Binder side chains at the surface of a transcriptional regulator

The target is a transcriptional regulator, or one domain of it: MAQKRNLDLDKIIDQATELISKKGLTATTLPALAKELDVRSQSLYHYVSGRKQLLSLVGARRIKILRHELMNDLIGMSGRDALLKFADVVRDFLLSDPALSSILYHLNEYPKDAAINQEILDLIKMGERLNFKKESVISFHALIGAVLGYVFLDKSKSFGDETEDESNRNYHEMILRLVEPVPDLQQIGRK

The starting binder is: SERRERRRRGLRRLRRILRRDFPGNPDINYILTADVAHAAFVLIFQGIELSDEQIEAAAERFENIAKAAGKSEEQVRELVEEFREFLS

All structures here, and all judgments of whether binding rises, falls or holds, are computed rather than measured.

With glutamine in place of Thr33 in the binder's second helix, the predicted affinity is lower than that of the starting design, our baseline. Threonine rests against the target's Tyr150, and the longer, more polar glutamine may fit less neatly beside that ring. The mutant cannot be placed reliably on the target, so this is only an inference, and the baseline stands.

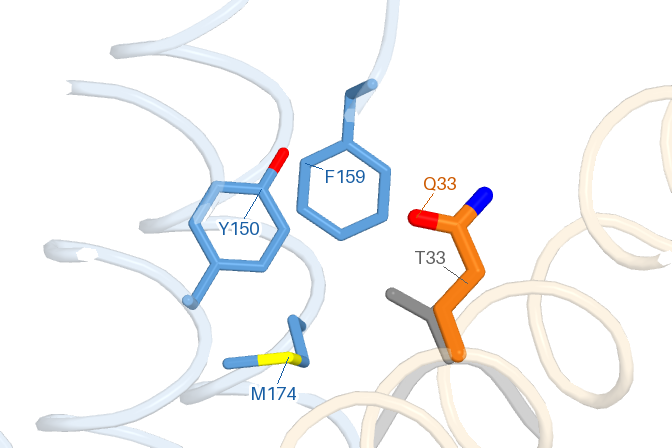
Glutamine in place of binder Thr33 near target Tyr150, Phe159 and Met174, with the old side chain gray, the new one orange and the target's residues blue. Only one of the repeated predictions is pictured each time, with dashes for its possible hydrogen bonds; the text goes by what most predictions agree on, which may be fewer bonds.

The binder is altered by leucine in place of Arg8 and alanine in place of His38. Its predicted grip is thereby loosened. Arg8, in the first helix, hydrogen bonds to the target's Tyr105 and Ser158. His38, in the second, lies against the target's Ala142, Gly145 and Ala146, whose small size lets a ring approach their helix closely. Leucine cannot make those hydrogen bonds and alanine fills less space, but with no dependable pose, neither can be singled out. Both are dropped.

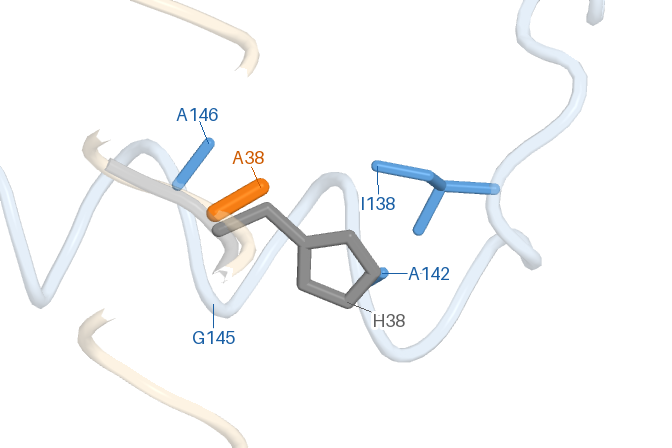
Alanine in place of binder His38, with target Ile138, Ala142, Gly145 and Ala146.

Our model estimates that valine in place of Arg4, together with glutamine in place of Ile31, greatly diminishes binding. From the first helix, Arg4 hydrogen bonds to the target's Asn108 and the backbone of its Tyr105, which a valine side chain cannot do. Ile31, in the second helix, only grazes the target's Arg177, Val182 and Leu185. Lost hydrogen bonds or lost hydrophobicity could be responsible, though the mutant's placement is uncertain. Neither mutation is kept.

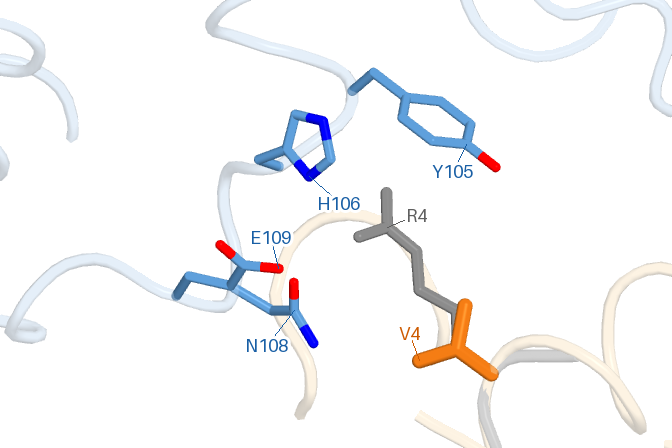
Valine in place of binder Arg4, overlaid on the baseline pose, with target Tyr105, His106, Asn108 and Glu109.

The mutant with valine in place of Leu11 has a far tighter predicted grip than before. Leucine at this first-helix position meets the target's Leu153. Valine keeps that contact and adds Ser158 and Phe159 in the neighboring target loop. The binder's Arg12 also settles against target Ser158, and its Ile31 against target Arg177. A shorter hydrophobic side chain probably lets the helix sit closer. This mutant becomes the baseline.

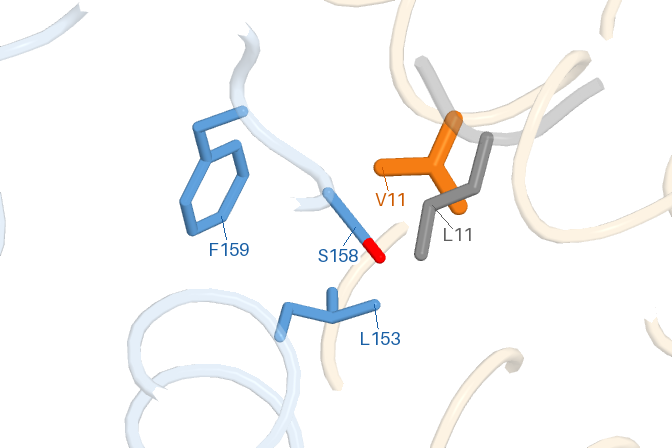
Valine in place of binder Leu11, with target Leu153, Ser158 and Phe159.

After tyrosine is put in place of Ala37, the computed affinity is much lower. This second-helix alanine nestles against the target's Ala146, Gly149 and Tyr150. Tyrosine extends to the target's Leu153, Phe159 and Met174 as well, but the binder's Val11, Ile31 and Thr33 lose their packing against target Phe159, Arg177 and Tyr150, respectively. The ring seems to act as a wedge, gaining contacts at its neighbors' expense. Alanine stays.

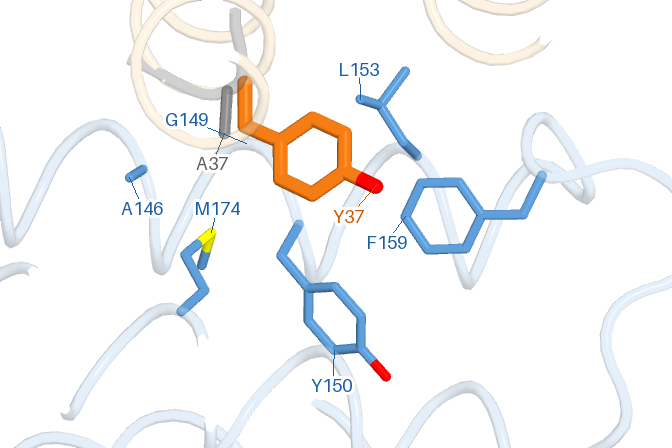
Tyrosine in place of binder Ala37, with target Ala146, Gly149, Tyr150, Leu153, Phe159 and Met174.

The binder receives leucine in place of Arg19 in its first helix, and its modelled grip stays about as it was. A salt bridge to the target's Glu162 gives way to packing against its Asn170. Elsewhere, binder Arg8 meets target Tyr105, Arg12 meets target Phe159 and Arg15 hydrogen bonds to target Tyr150, while Ala37 parts from target Gly149. The gains and losses may roughly cancel, and the baseline keeps Arg19.

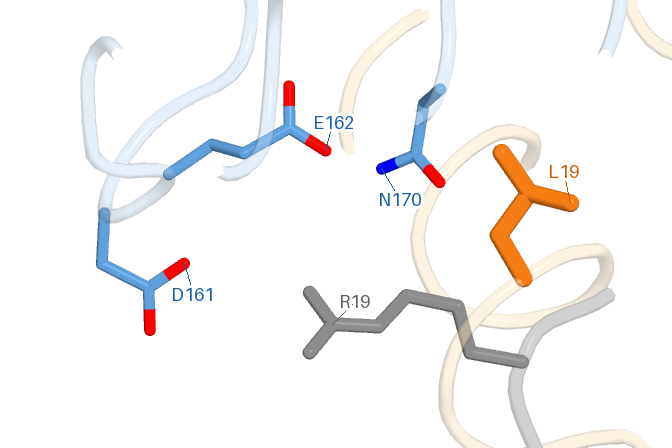
Leucine in place of binder Arg19, with target Asp161, Glu162 and Asn170.

By our model's estimate, leucine in place of Ala34 sharply reduces binding. The alanine, in the second helix, sits against the target's Met174 and Leu178. Leucine matches their hydrophobic chemistry, but there may be room for little more than a methyl group. No trustworthy pose is available to confirm the crowding, and the mutation is set aside.

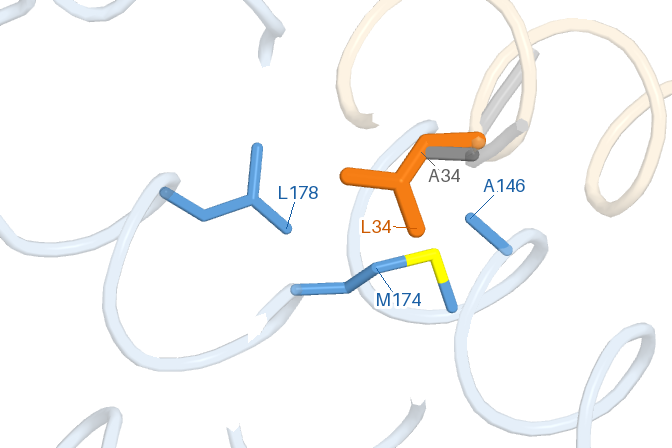
Leucine in place of binder Ala34, with target Ala146, Met174 and Leu178.

A mutant with phenylalanine in place of Ile44 and leucine in place of Asn64 is expected to grip far more loosely than the baseline. Either residue at position 44, in the second helix, only brushes the target's Asn108. In the third helix, Leu64 presses on the target's Ile188, which asparagine scarcely reaches. However, binder Phe45 loses its contact with target Leu153. Disturbing that hydrophobic packing may outweigh the gain, though either mutation could be the cause. Neither is carried forward.

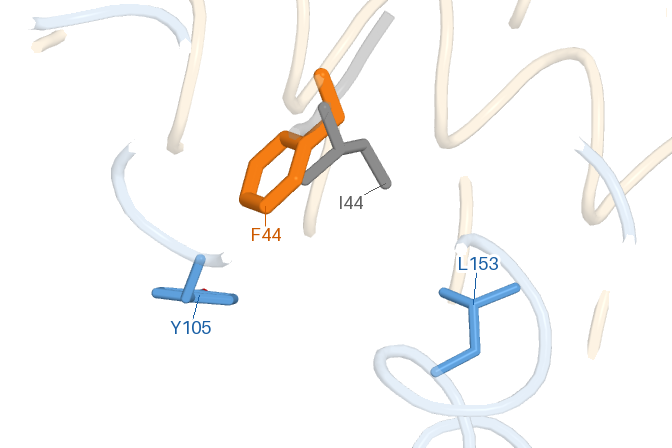
Phenylalanine in place of binder Ile44, with target Tyr105 and Leu153.

With glutamine in place of Arg4, the predicted affinity is about the same. In the current baseline, Arg4 merely skims the target's Tyr105 and Asn108, and glutamine still skims Asn108. Binder Arg8 gains packing against target Tyr105, and the backbone of binder Ile44 gains a hydrogen bond to target Asn108. Another long polar side chain apparently serves here, even without a charge. The baseline is unchanged.

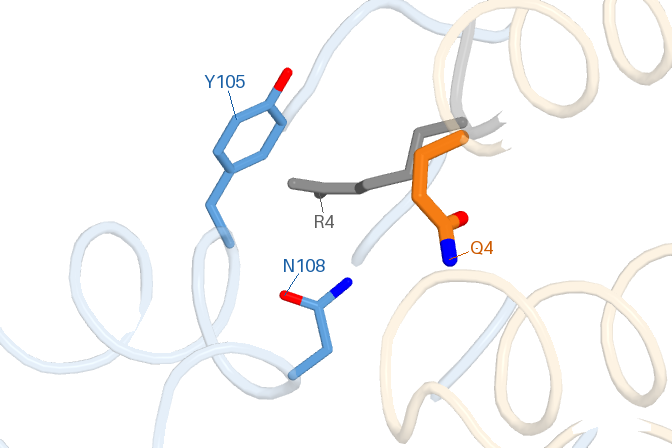
Glutamine in place of binder Arg4, with target Tyr105 and Asn108.

The binder's third helix is altered by threonine in place of Arg61, which greatly loosens the predicted grip. Arg61 makes only glancing contact with the target's Val137, and the mutant has no well-defined position on the target. The contacts do not explain so large a loss. Threonine's lower preference for helices might contribute. Arg61 is retained.

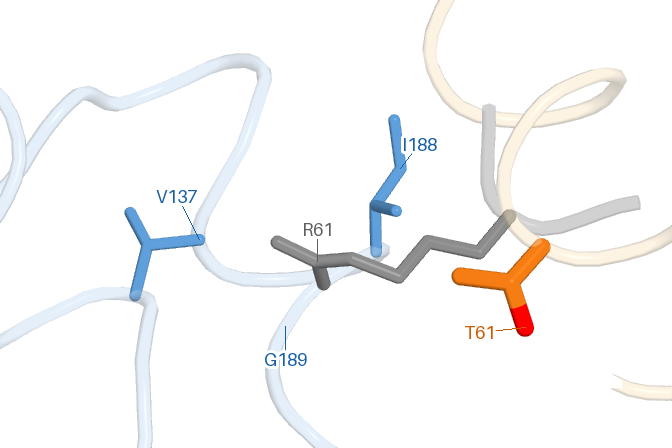
Threonine in place of binder Arg61, overlaid on the baseline pose, with target Val137, Ile188 and Gly189.

Our model estimates that asparagine in place of Ala37, combined with serine in place of Phe45, strongly diminishes binding. Phe45, late in the second helix, lies among the target's Tyr105, Phe152 and Leu153, and its backbone hydrogen bonds to that of target Asn108. Serine removes the ring, while asparagine brings a larger, polar group to the close fit at target Ala146, Gly149 and Tyr150. Either could hurt, and the mutant's pose is too uncertain to say more. Both are left behind.

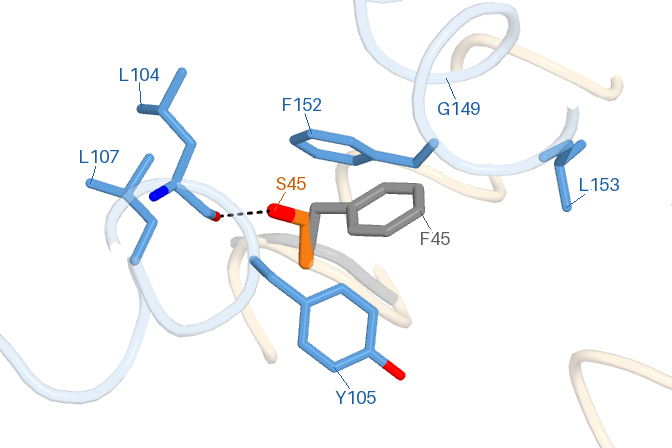
Serine in place of binder Phe45, with target Leu104, Tyr105, Leu107, Gly149, Phe152 and Leu153.

The mutant carrying leucine in place of Asp27 has a much looser computed grip than the baseline. Asp27, early in the second helix, forms a salt bridge with the target's Arg177. Leucine offers that positive charge no partner, a plausible reason for the loss, although no reliable bound structure emerges. Aspartate stays.

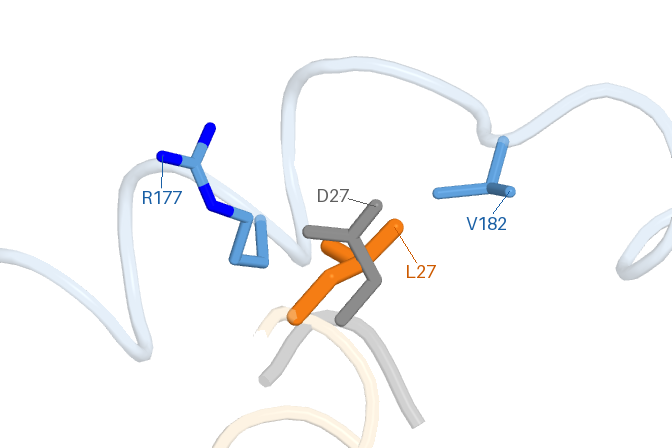
Leucine in place of binder Asp27, with target Arg177 and Val182.

After tyrosines are put in place of both Ala37 and His38, the predicted affinity is far lower. Tyr37 again reaches the target's Leu153, Phe159 and Met174, but leaves its Gly149. Tyr38 keeps the target's Ala142 and Gly145 and loses its Ala146. Although binder Arg4 gains packing against target Tyr105, Val11 and Thr33 lose target Phe159 and Tyr150, just as with Tyr37 alone. This suggests the same wedging and leaves the effect of Tyr38 unknown. The baseline holds.

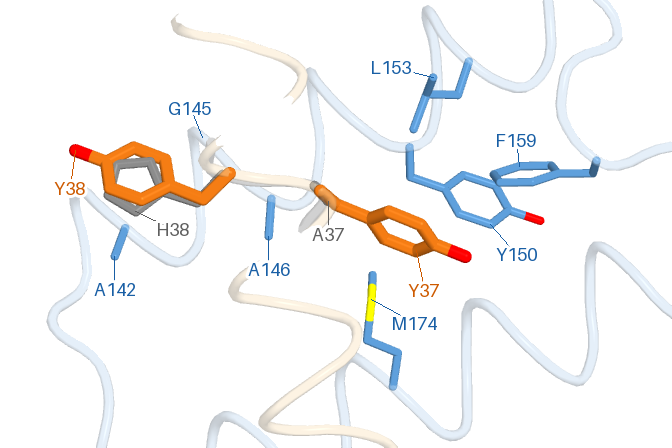
Tyrosines in place of binder Ala37 and His38, with target Ala142, Gly145, Ala146, Tyr150, Leu153, Phe159 and Met174.

The binder takes alanine in place of Phe45 and leucine in place of Arg61, and its modelled grip loosens greatly. Alanine is unlikely to span the target's Tyr105, Phe152 and Leu153 as the ring does. Yet position 61 has already proved sensitive despite its faint contact with target Val137, so either mutation may matter. The mutant's placement is unresolved, and neither is kept.

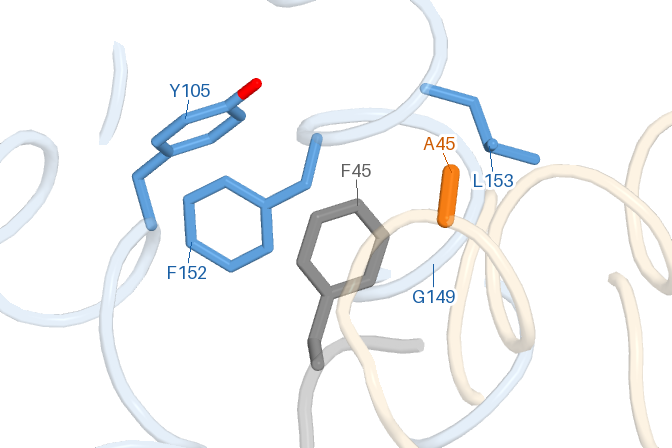
Alanine in place of binder Phe45, overlaid on the baseline pose, with target Tyr105, Gly149, Phe152 and Leu153.

Our model estimates that phenylalanine in place of Arg8, together with glutamine in place of Thr33, boosts binding. Position 8 trades a hydrogen bond to the backbone of target Ser156 for packing against the target's Tyr105, Leu153 and Ser158. Gln33 gives up target Tyr150 and only grazes target Met174, while binder Arg15 now lies against Tyr150 and hydrogen bonds to it. Binder Ile31 gains target Val137, Tyr30 loses its hydrogen bond to target Asn170, and Ala37 loses target Gly149. The new ring plausibly suits its largely hydrophobic surroundings. Gln33 alone is unfavorable in the starting design, but neither mutation is tested singly on this baseline, so the gain belongs to the pair. Both are carried forward.

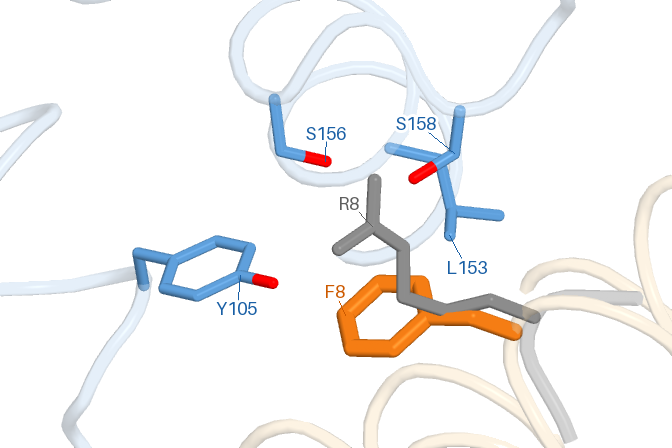
Phenylalanine in place of binder Arg8, with target Tyr105, Leu153, Ser156 and Ser158.

The best design of the series carries Phe8, Val11 and Gln33. Its interface is modelled with confidence, and its predicted binding is far better than that of the starting design.

Its sequence is: SERRERRFRGVRRLRRILRRDFPGNPDINYILQADVAHAAFVLIFQGIELSDEQIEAAAERFENIAKAAGKSEEQVRELVEEFREFLS

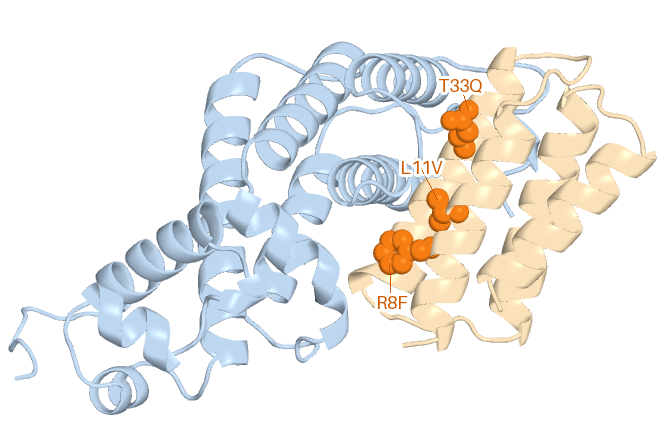
The whole final complex, with the target pale blue, the binder pale orange and the side chains that differ from the start as orange spheres.

Against this target, the predictions favor a binder whose second helix lies close to the surface. That means alanine at 34, facing target Met174 and Leu178, and at 37, facing target Ala146 and Tyr150. Rings cover the adjoining surface: His38 over target Ala142 and Gly145, Phe41 over target Leu148, Gly149 and Phe152, and Phe45 among target Tyr105, Phe152 and Leu153. The case for these rings is less direct, since His38 and Phe45 change only in double mutants and Phe41 is never varied. At position 27, the predictions favor an acidic partner for target Arg177.

On the first helix, they favor compact valine over leucine at 11, beside target Leu153, and phenylalanine at 8, at least when paired with Gln33. There is some freedom at position 4, which accepts glutamine, and at 19, which accepts leucine. The changes to avoid, by these predictions, are bulk at 34 or 37, leucine in place of Asp27, threonine in place of Arg61 and, more tentatively, a small side chain at 45.